# A nanobody against an HMA domain-containing protein

The target is an HMA domain-containing protein from Bacteroidota, possibly just one domain of it: MELLLFRTDIKSKKKVKSLKPTFNNHSEIIKWSIDLEDIDNVLRIEATKKLSEEDVIKLVQLKGFYIKILPD

The starting binder is a 119-residue nanobody: QVKLQESGGGLVQPGGSLRLSCASSVPISTFFFMGWYRQAPGKQRELVAGIFSRGYTGYADSVKGRFTISRDDAKNTVFLQMNSLTTEDTAVYYCNAGLRISSGSIDYWGQGTQVTVSS

The two are predicted to dock like this:
């Protein structure tokens, strides 16, 4: 079980809804959420060890959103 | 030394089709990700299609239903079938491969192939 955190520009419920098929149908993603009230719009992913931060970056970029690994 | 070589670009009329190929100098099973980015003049490079090591494929909304990514491991090649092309698809297309390493990942890039959709 791995916890992955990212800064994004996903600022609305409509944008979150556009990601639901990608994340909900991914076998290596256990849980996910986006904090719309946070200034960084943090994406939180609980995943298997088979899913890396780089995998998530590619998945989110395919939807046209900004994403960076959240160090601080 | 990883090398990626694109081919298949060119000039095509709207509504036409093209198939891009990206040949790798190493087995493509080496990469966690292979995909296609494109960059039109004056725009940022965007990821349009990708295939992950576990077989998942993903597409940008602008190309979904028209583009299909596939791989042939025996030929060390990834393909992008592009159908129903429009002038909005005009760009330089870059093959990308991601290699996982202990400290993260390394991206490898081809030199790019021009796709021009024009009547």
């Amino acid at each position: 079980m791995e916890l992955l955190l990212f800064r994004t520009d996903i600022k609305s419920k409509k944008k979150v809804k556009s990601l639901k098929p990608t994340f909900n149908n991914h076998s290596e993603i256990i849980k996910w959420s986006i904090d719309l009230e946070d200034i960084d719009n943090v994406l939180r992913i609980e995943a298997t060890k088979k899913l890396s931060e780089e995998d998530v970056i590619k998945l989110v970029q395919l939807k046209g959103f900004y994403i960076k690994i959240l160090p601080d | 030394q990883v090398k990626l070589q694109e081919s298949g670009g060119g000039l095509v009329q709207p509504g036409g089709s093209l198939r891009l190929s990206c040949a790798s100098s190493v087995p493509i099973s080496t990469f966690f990700f292979m995909g296609w980015y494109r960059q039109a003049p004056g725009k940022q490079r965007e990821l349009v299609a990708g295939i992950f090591s576990r077989g998942y494929t993903g597409y940008a909304d602008s190309v979904k239903g028209r583009f299909t990514i596939s791989r042939d491991d025996a030929k060390n090649t990834v393909f992008l079938q592009m159908n129903s092309l429009t002038t909005e698809d005009t760009a330089v297309y870059y093959c990308n491969a991601g290699l996982r390493i202990s400290s993260g990942s390394i991206d490898y890039w081809g030199q790019g192939t021009q796709v021009t959709v024009s009547s």

The site is mostly helical. The target presents an acidic pair, Glu54 and Asp55, then Lys58, a hydrophobic patch made of Leu59 and Leu62, and the polar Gln61 and Lys63, with Lys50 and Ser52 to one side. Its Lys58 is the hub: the nanobody's Phe33, Leu47 and Phe52 lie against it, Tyr37 and Asn96 hydrogen-bond to it, and Asp107 pairs with its charge.

Structures and effects alike are computed, so each verdict comes from a modelled interface rather than an experiment. Numbering is sequential along each chain, with no antibody scheme. All mutations are in the nanobody, and each mutant is built on and compared with the reference, the best design up to that point.

## The loops around the target's Lys58

The first mutant, p.Phe33Trp, is predicted to weaken binding. Phe33, in CDR1, rests against the target's Lys58, and with tryptophan there the complex cannot be modelled reliably. An indole may be too large for this crowded spot.

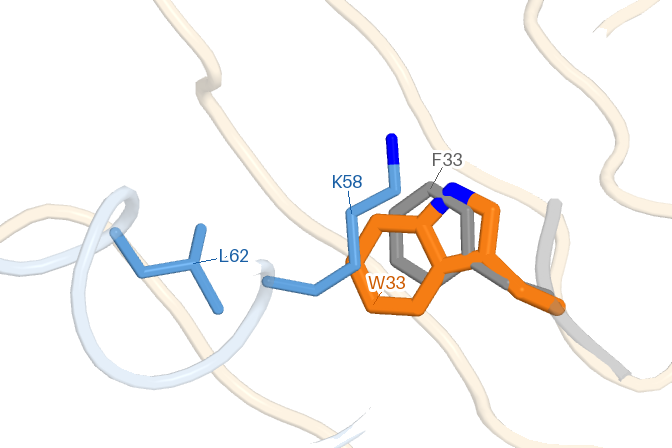
The p.Phe33Trp mutation beside the target's Lys58 and Leu62; close-ups show old side chains in gray, new ones in orange and target residues in blue. In every panel, a dashed line is a polar contact in that particular model; the text goes by what most predictions agree on, which may be fewer bonds.

Predicted binding also weakens with p.Phe33Tyr/p.Gly58Glu. The ring beside the target's Lys58 gains a hydroxyl, while a CDR2 glycine that grazes the target's Leu62 becomes an acid. Either polar group could be awkward against nonpolar surface, but the placement is too uncertain to say.

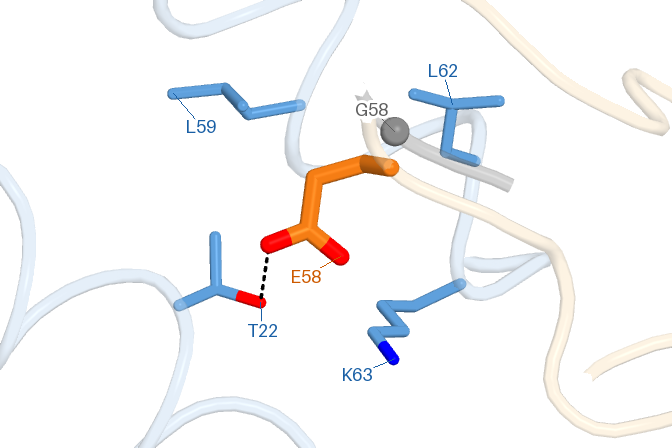
The p.Gly58Glu mutation with the target's Thr22, Leu59, Leu62 and Lys63.

The mutant p.Arg54Glu/p.Tyr59Trp/p.Asn96Glu is expected to weaken binding. On paper, one glutamate relieves the repulsion between CDR2's Arg54 and the target's Lys50, and the other offers the target's Lys58 a charge in place of a hydrogen bond. The tryptophan enlarges a residue that only brushes the target's Leu62. No dependable arrangement emerges, so the contacts cannot explain the loss.

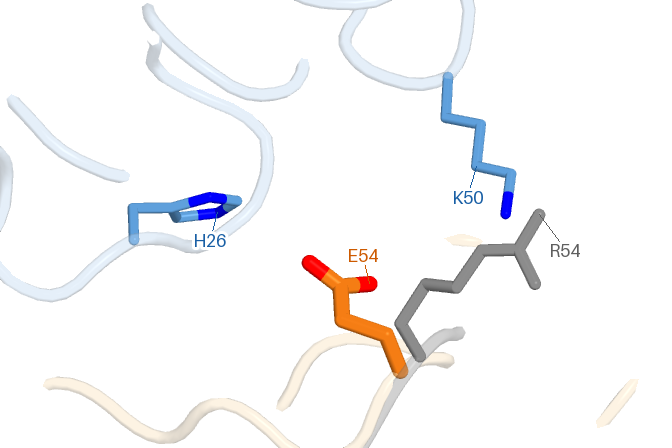
The p.Arg54Glu mutation with the target's His26 and Lys50.

With p.Phe33Gln/p.Arg54Leu/p.Ser105Asn, the prediction is weaker binding. Leucine removes the positive charge near the target's Lys50, but amides replace both the ring on its Lys58 and the small CDR3 serine on its Glu54. The docking becomes uncertain, and the three effects cannot be separated.

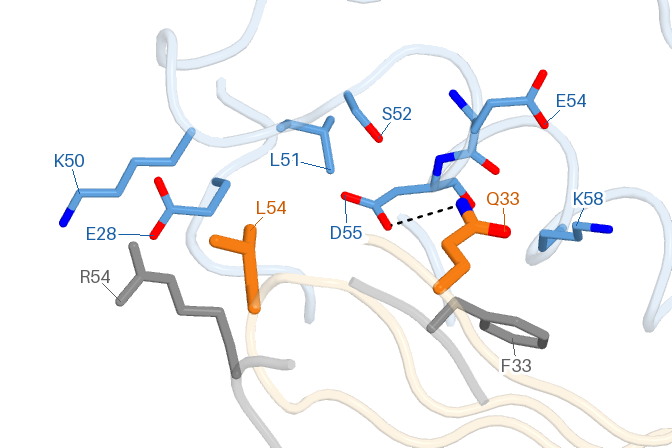
The p.Arg54Leu and p.Phe33Gln mutations with target residues including Lys50, Glu54, Asp55 and Lys58.

On its own, p.Phe33Met weakens predicted binding. Methionine is hydrophobic but offers the target's Lys58 no flat face, and the nanobody finds no clear position. Shape seems to matter here as well as hydrophobicity.

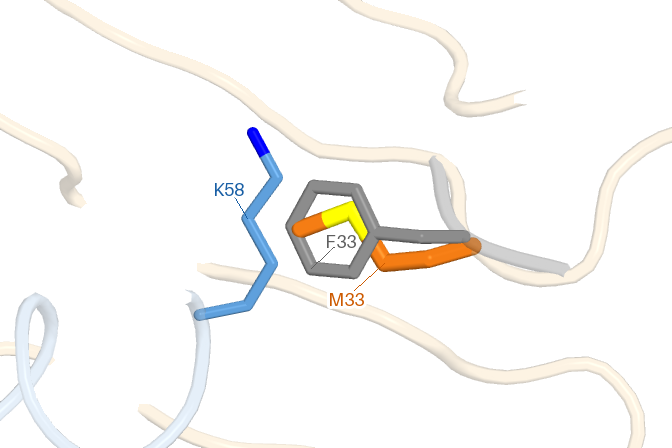
The p.Phe33Met mutation, laid onto the reference's pose, beside the target's Lys58.

The combination p.Phe32Lys/p.Phe33Asp/p.Arg100Tyr is predicted to weaken binding. Phe32 of CDR1 lies across the target's Glu54 and Asp55, while Arg100 of CDR3 hydrogen-bonds to the target's Ser52 and forms a salt bridge with its Asp55. The new lysine and aspartate complement the nearby charges, but probably cannot make up for two rings and the arginine; the modelled complex is unreliable.

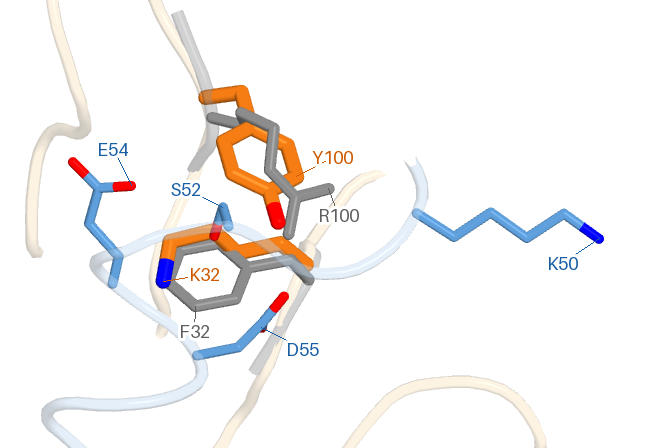
The p.Arg100Tyr and p.Phe32Lys mutations, laid onto the reference's pose, with the target's Lys50, Ser52, Glu54 and Asp55.

For p.Phe52Leu/p.Tyr59Trp/p.Ser105Ile, computed binding weakens. CDR2's Phe52 spans the target's Asp55, Lys58 and Leu59, and leucine would cover less of them. The other mutations add bulk near the target's Leu62 and Glu54. With no trustworthy geometry, none can be singled out, and the starting design remains the reference.

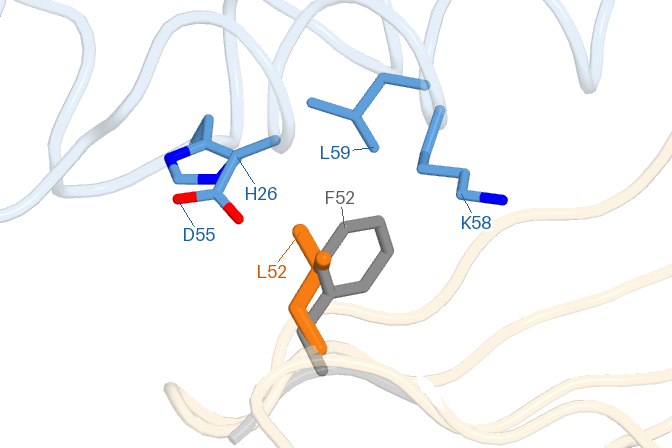
The p.Phe52Leu mutation with the target's His26, Asp55, Lys58 and Leu59.

## The target's acidic pair

The single mutation p.Ser105Ala is predicted to strengthen binding. Serine and alanine both sit against the target's Glu54, so the contact does not explain the gain. Perhaps the hydroxyl is costly to bury without a hydrogen bond in return, and a plain methyl fits better. This mutant becomes the reference.

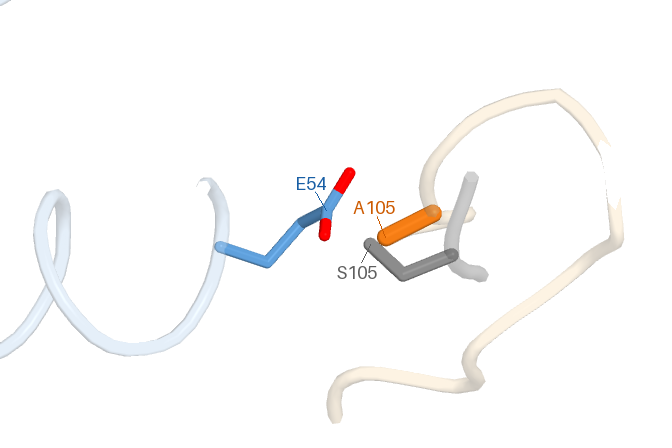
The p.Ser105Ala mutation beside the target's Glu54.

Next, p.Arg100His weakens computed binding. In the new reference, Arg100 forms salt bridges with the target's Glu54 and Asp55 and hydrogen-bonds to its Ser52. Histidine keeps only glancing contact with that serine and glutamate. Shorter and mostly neutral, it apparently lacks the reach and charge this patch calls for.

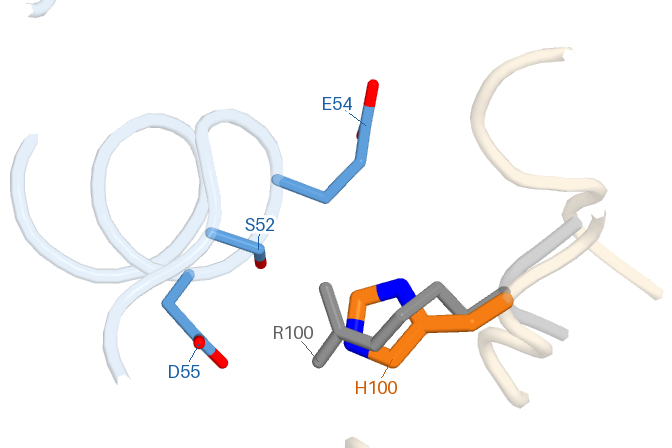
The p.Arg100His mutation with the target's Ser52, Glu54 and Asp55.

Weaker binding is predicted for p.Phe32Tyr/p.Ala105Ser. Tyrosine still covers the target's Glu54 and Asp55 but loses the contact with its Lys58 that Phe32 makes in this reference. The serine stays against the target's Glu54, yet it undoes a favorable mutation, so the tyrosine need not be responsible.

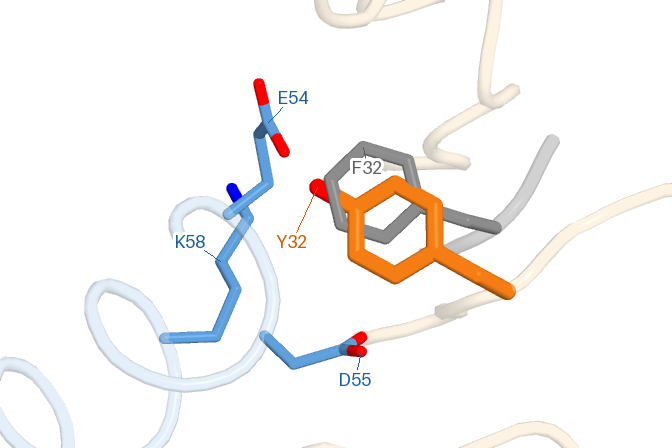
The p.Phe32Tyr mutation with the target's Glu54, Asp55 and Lys58.

## The helix face and its edges

The mutant p.Phe33Trp/p.Gly50Asn/p.Phe52Ser is predicted to weaken binding greatly. It repeats the unfavorable tryptophan, adds a side chain to a CDR2 glycine skimming the target's Leu62, and strips the ring from the target's Lys58 and Leu59. No convincing complex forms, plausibly because so much central packing is disturbed at once.

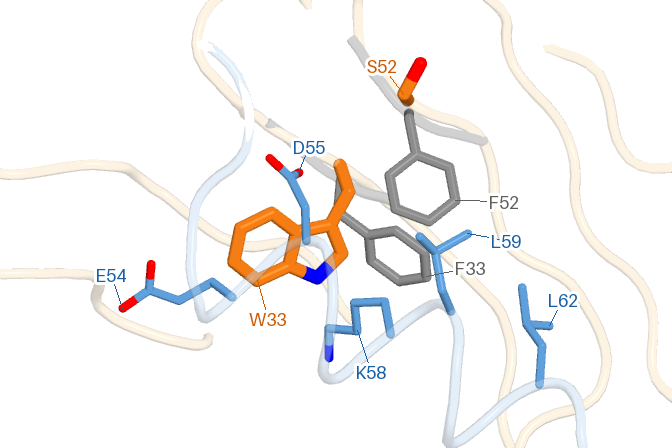
The p.Phe33Trp and p.Phe52Ser mutations, laid onto the reference's pose, with the target's Glu54, Asp55, Lys58, Leu59 and Leu62.

With p.Tyr56Lys/p.Ala105Asn, predicted binding weakens sharply. CDR2's Tyr56 touches the target's Leu59 in the starting design but has no consistent partner in this reference, whereas Ala105 sits against the target's Glu54. A larger, polar asparagine there is a reasonable suspect, though the docking is unresolved and the lysine may contribute.

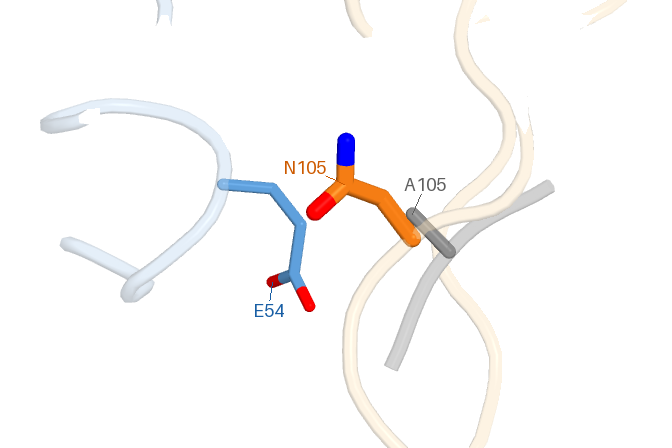
The p.Ala105Asn mutation, laid onto the reference's pose, beside the target's Glu54.

A large weakening is computed for p.Phe33Leu. A branched side chain replaces the ring on the target's Lys58, and the nanobody no longer settles into a credible position. Together with tryptophan and methionine, this suggests a space closely fitted to phenylalanine.

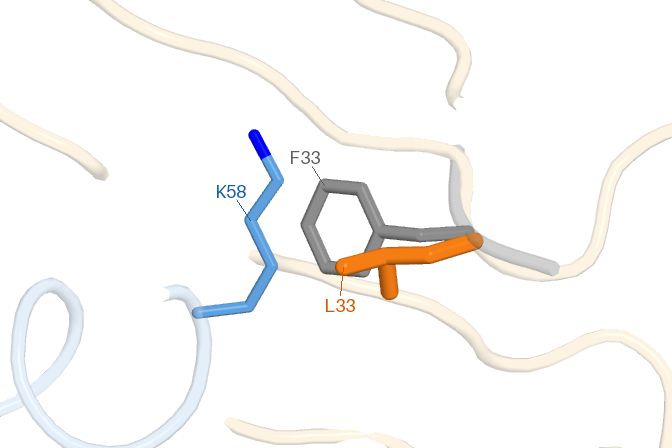
The p.Phe33Leu mutation, laid onto the reference's pose, beside the target's Lys58.

The mutant p.Tyr56Arg/p.Tyr59Leu/p.Ser103Arg is expected to strengthen binding. Arg56 reaches His26 in a target loop, where the tyrosine had no stable contact. The nanobody's Leu59 only grazes the target's Leu62, like its predecessor, and position 103 in CDR3 has no lasting partner before or after. The histidine contact is the likeliest explanation, but it is not isolated. All three mutations enter the reference.

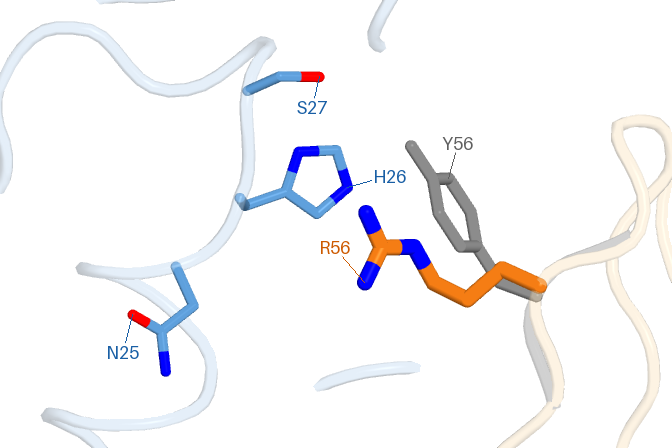
The p.Tyr56Arg mutation with the target's Asn25, His26 and Ser27.

## Around the target's Ser52 and Asp55

Binding is predicted to weaken severely with p.Phe33Tyr/p.Arg100Leu/p.Gly104Asp. The ring on the target's Lys58 is altered, leucine cannot reproduce the arginine's bonds to the target's Ser52 and Asp55, and an acid replaces a CDR3 glycine at the fringe of the target's Glu54. Each could hurt, and the model is too uncertain to divide the blame.

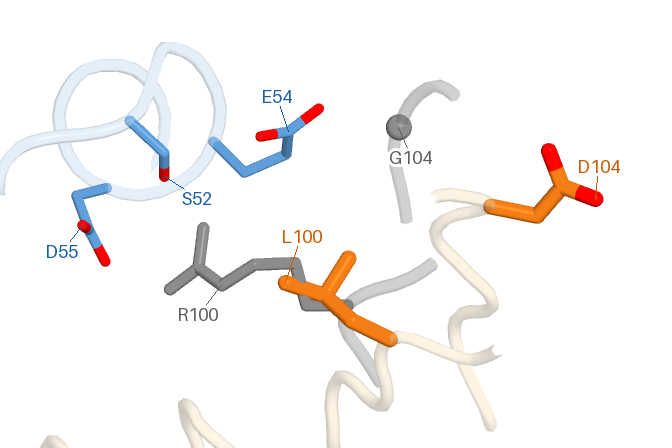
The p.Arg100Leu and p.Gly104Asp mutations, laid onto the reference's pose, with the target's Ser52, Glu54 and Asp55.

For p.Phe32Tyr/p.Phe33Leu/p.Arg54Lys, the prediction is much weaker binding. Both CDR1 rings that meet the target's Lys58 change, while lysine keeps a positive charge near the target's Lys50. No reliable complex results. Leucine at position 33 was very costly alone and could be enough to account for this.

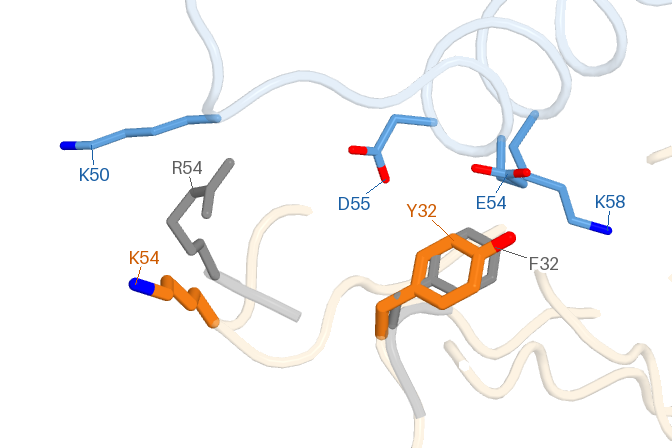
The p.Phe32Tyr and p.Arg54Lys mutations, laid onto the reference's pose, with the target's Lys50, Glu54, Asp55 and Lys58.

The pair p.Phe52Trp/p.Arg54Ala strengthens predicted binding. Trp52 keeps the phenylalanine's packing on the target's Lys58, Leu59 and Leu62 and adds a hydrogen bond to its Asp55, presumably through the indole NH. Ala54 gives up only a marginal contact with the target's Lys50 and removes a like charge. Either may help, and the gain comes even though the nanobody's Phe32 slips off the target's Lys58. Both are carried into the reference.

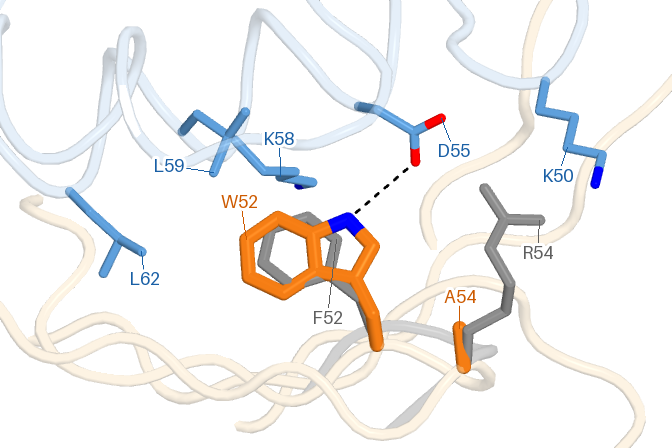
The p.Phe52Trp and p.Arg54Ala mutations with the target's Lys50, Asp55, Lys58, Leu59 and Leu62.

The CDR3 mutant p.Asn96Tyr/p.Arg100Thr/p.Gly104Leu is predicted to weaken binding. Tyr96 preserves the hydrogen bond to the target's Lys58 and adds packing, but the nanobody's Asp107 loses its salt bridge to that lysine. Thr100 abandons the target's Ser52 and Asp55 and merely brushes its Glu54, while Leu104 finds no consistent partner. The lost salt bridges probably outweigh the added packing.

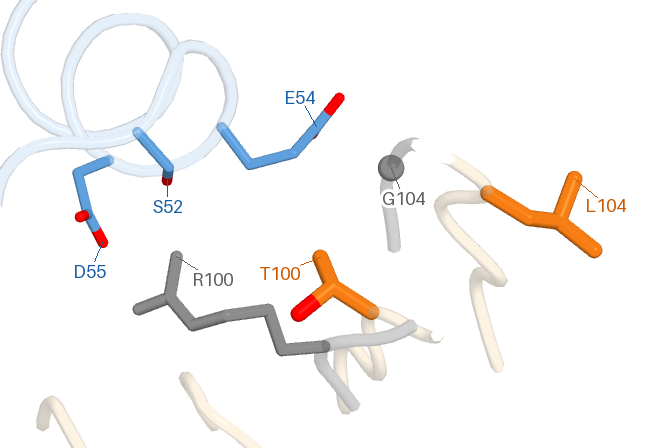
The p.Arg100Thr and p.Gly104Leu mutations with the target's Ser52, Glu54 and Asp55.

## The interface as a whole

The best design carries p.Phe52Trp/p.Arg54Ala/p.Tyr56Arg/p.Tyr59Leu/p.Ser103Arg/p.Ser105Ala. It is predicted to bind far more strongly than the starting nanobody, although its modelled interface is only moderately certain.

Its sequence is: QVKLQESGGGLVQPGGSLRLSCASSVPISTFFFMGWYRQAPGKQRELVAGIWSAGRTGLADSVKGRFTISRDDAKNTVFLQMNSLTTEDTAVYYCNAGLRISRGAIDYWGQGTQVTVSS

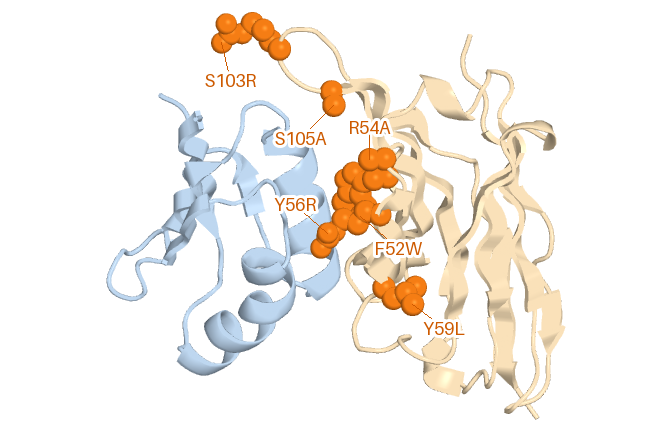
The whole final complex, with the target in pale blue, the nanobody in pale orange and side chains that differ from the start as orange spheres.

The predictions favor a binder that encloses the target's Lys58. In this nanobody that means phenylalanine at position 33, hydrogen bonds from Tyr37 and Asn96, and a salt bridge from Asp107. Framework Leu47 and a large aromatic at position 52 continue the packing onto the target's Leu62, with tryptophan also able to bond to the target's Asp55. Framework Asp61 pairs with the target's Lys63, though it was never varied.

At the target's acidic pair, the models favor the long, charged Arg100 and a small, nonpolar Ala105, with Phe32 retained alongside. At the edges, Arg56 against the target's His26 and a neutral position 54 near its Lys50 belong to improved designs, but neither was tested alone.

The predictions argue most clearly against replacing the nanobody's Phe33, even with another hydrophobic residue, or its Arg100. Mutants that shrink position 52 or enlarge position 105 beyond serine also fare poorly, though always in combination. Charge matching that sacrifices existing packing or hydrogen bonds is not rewarded in these models.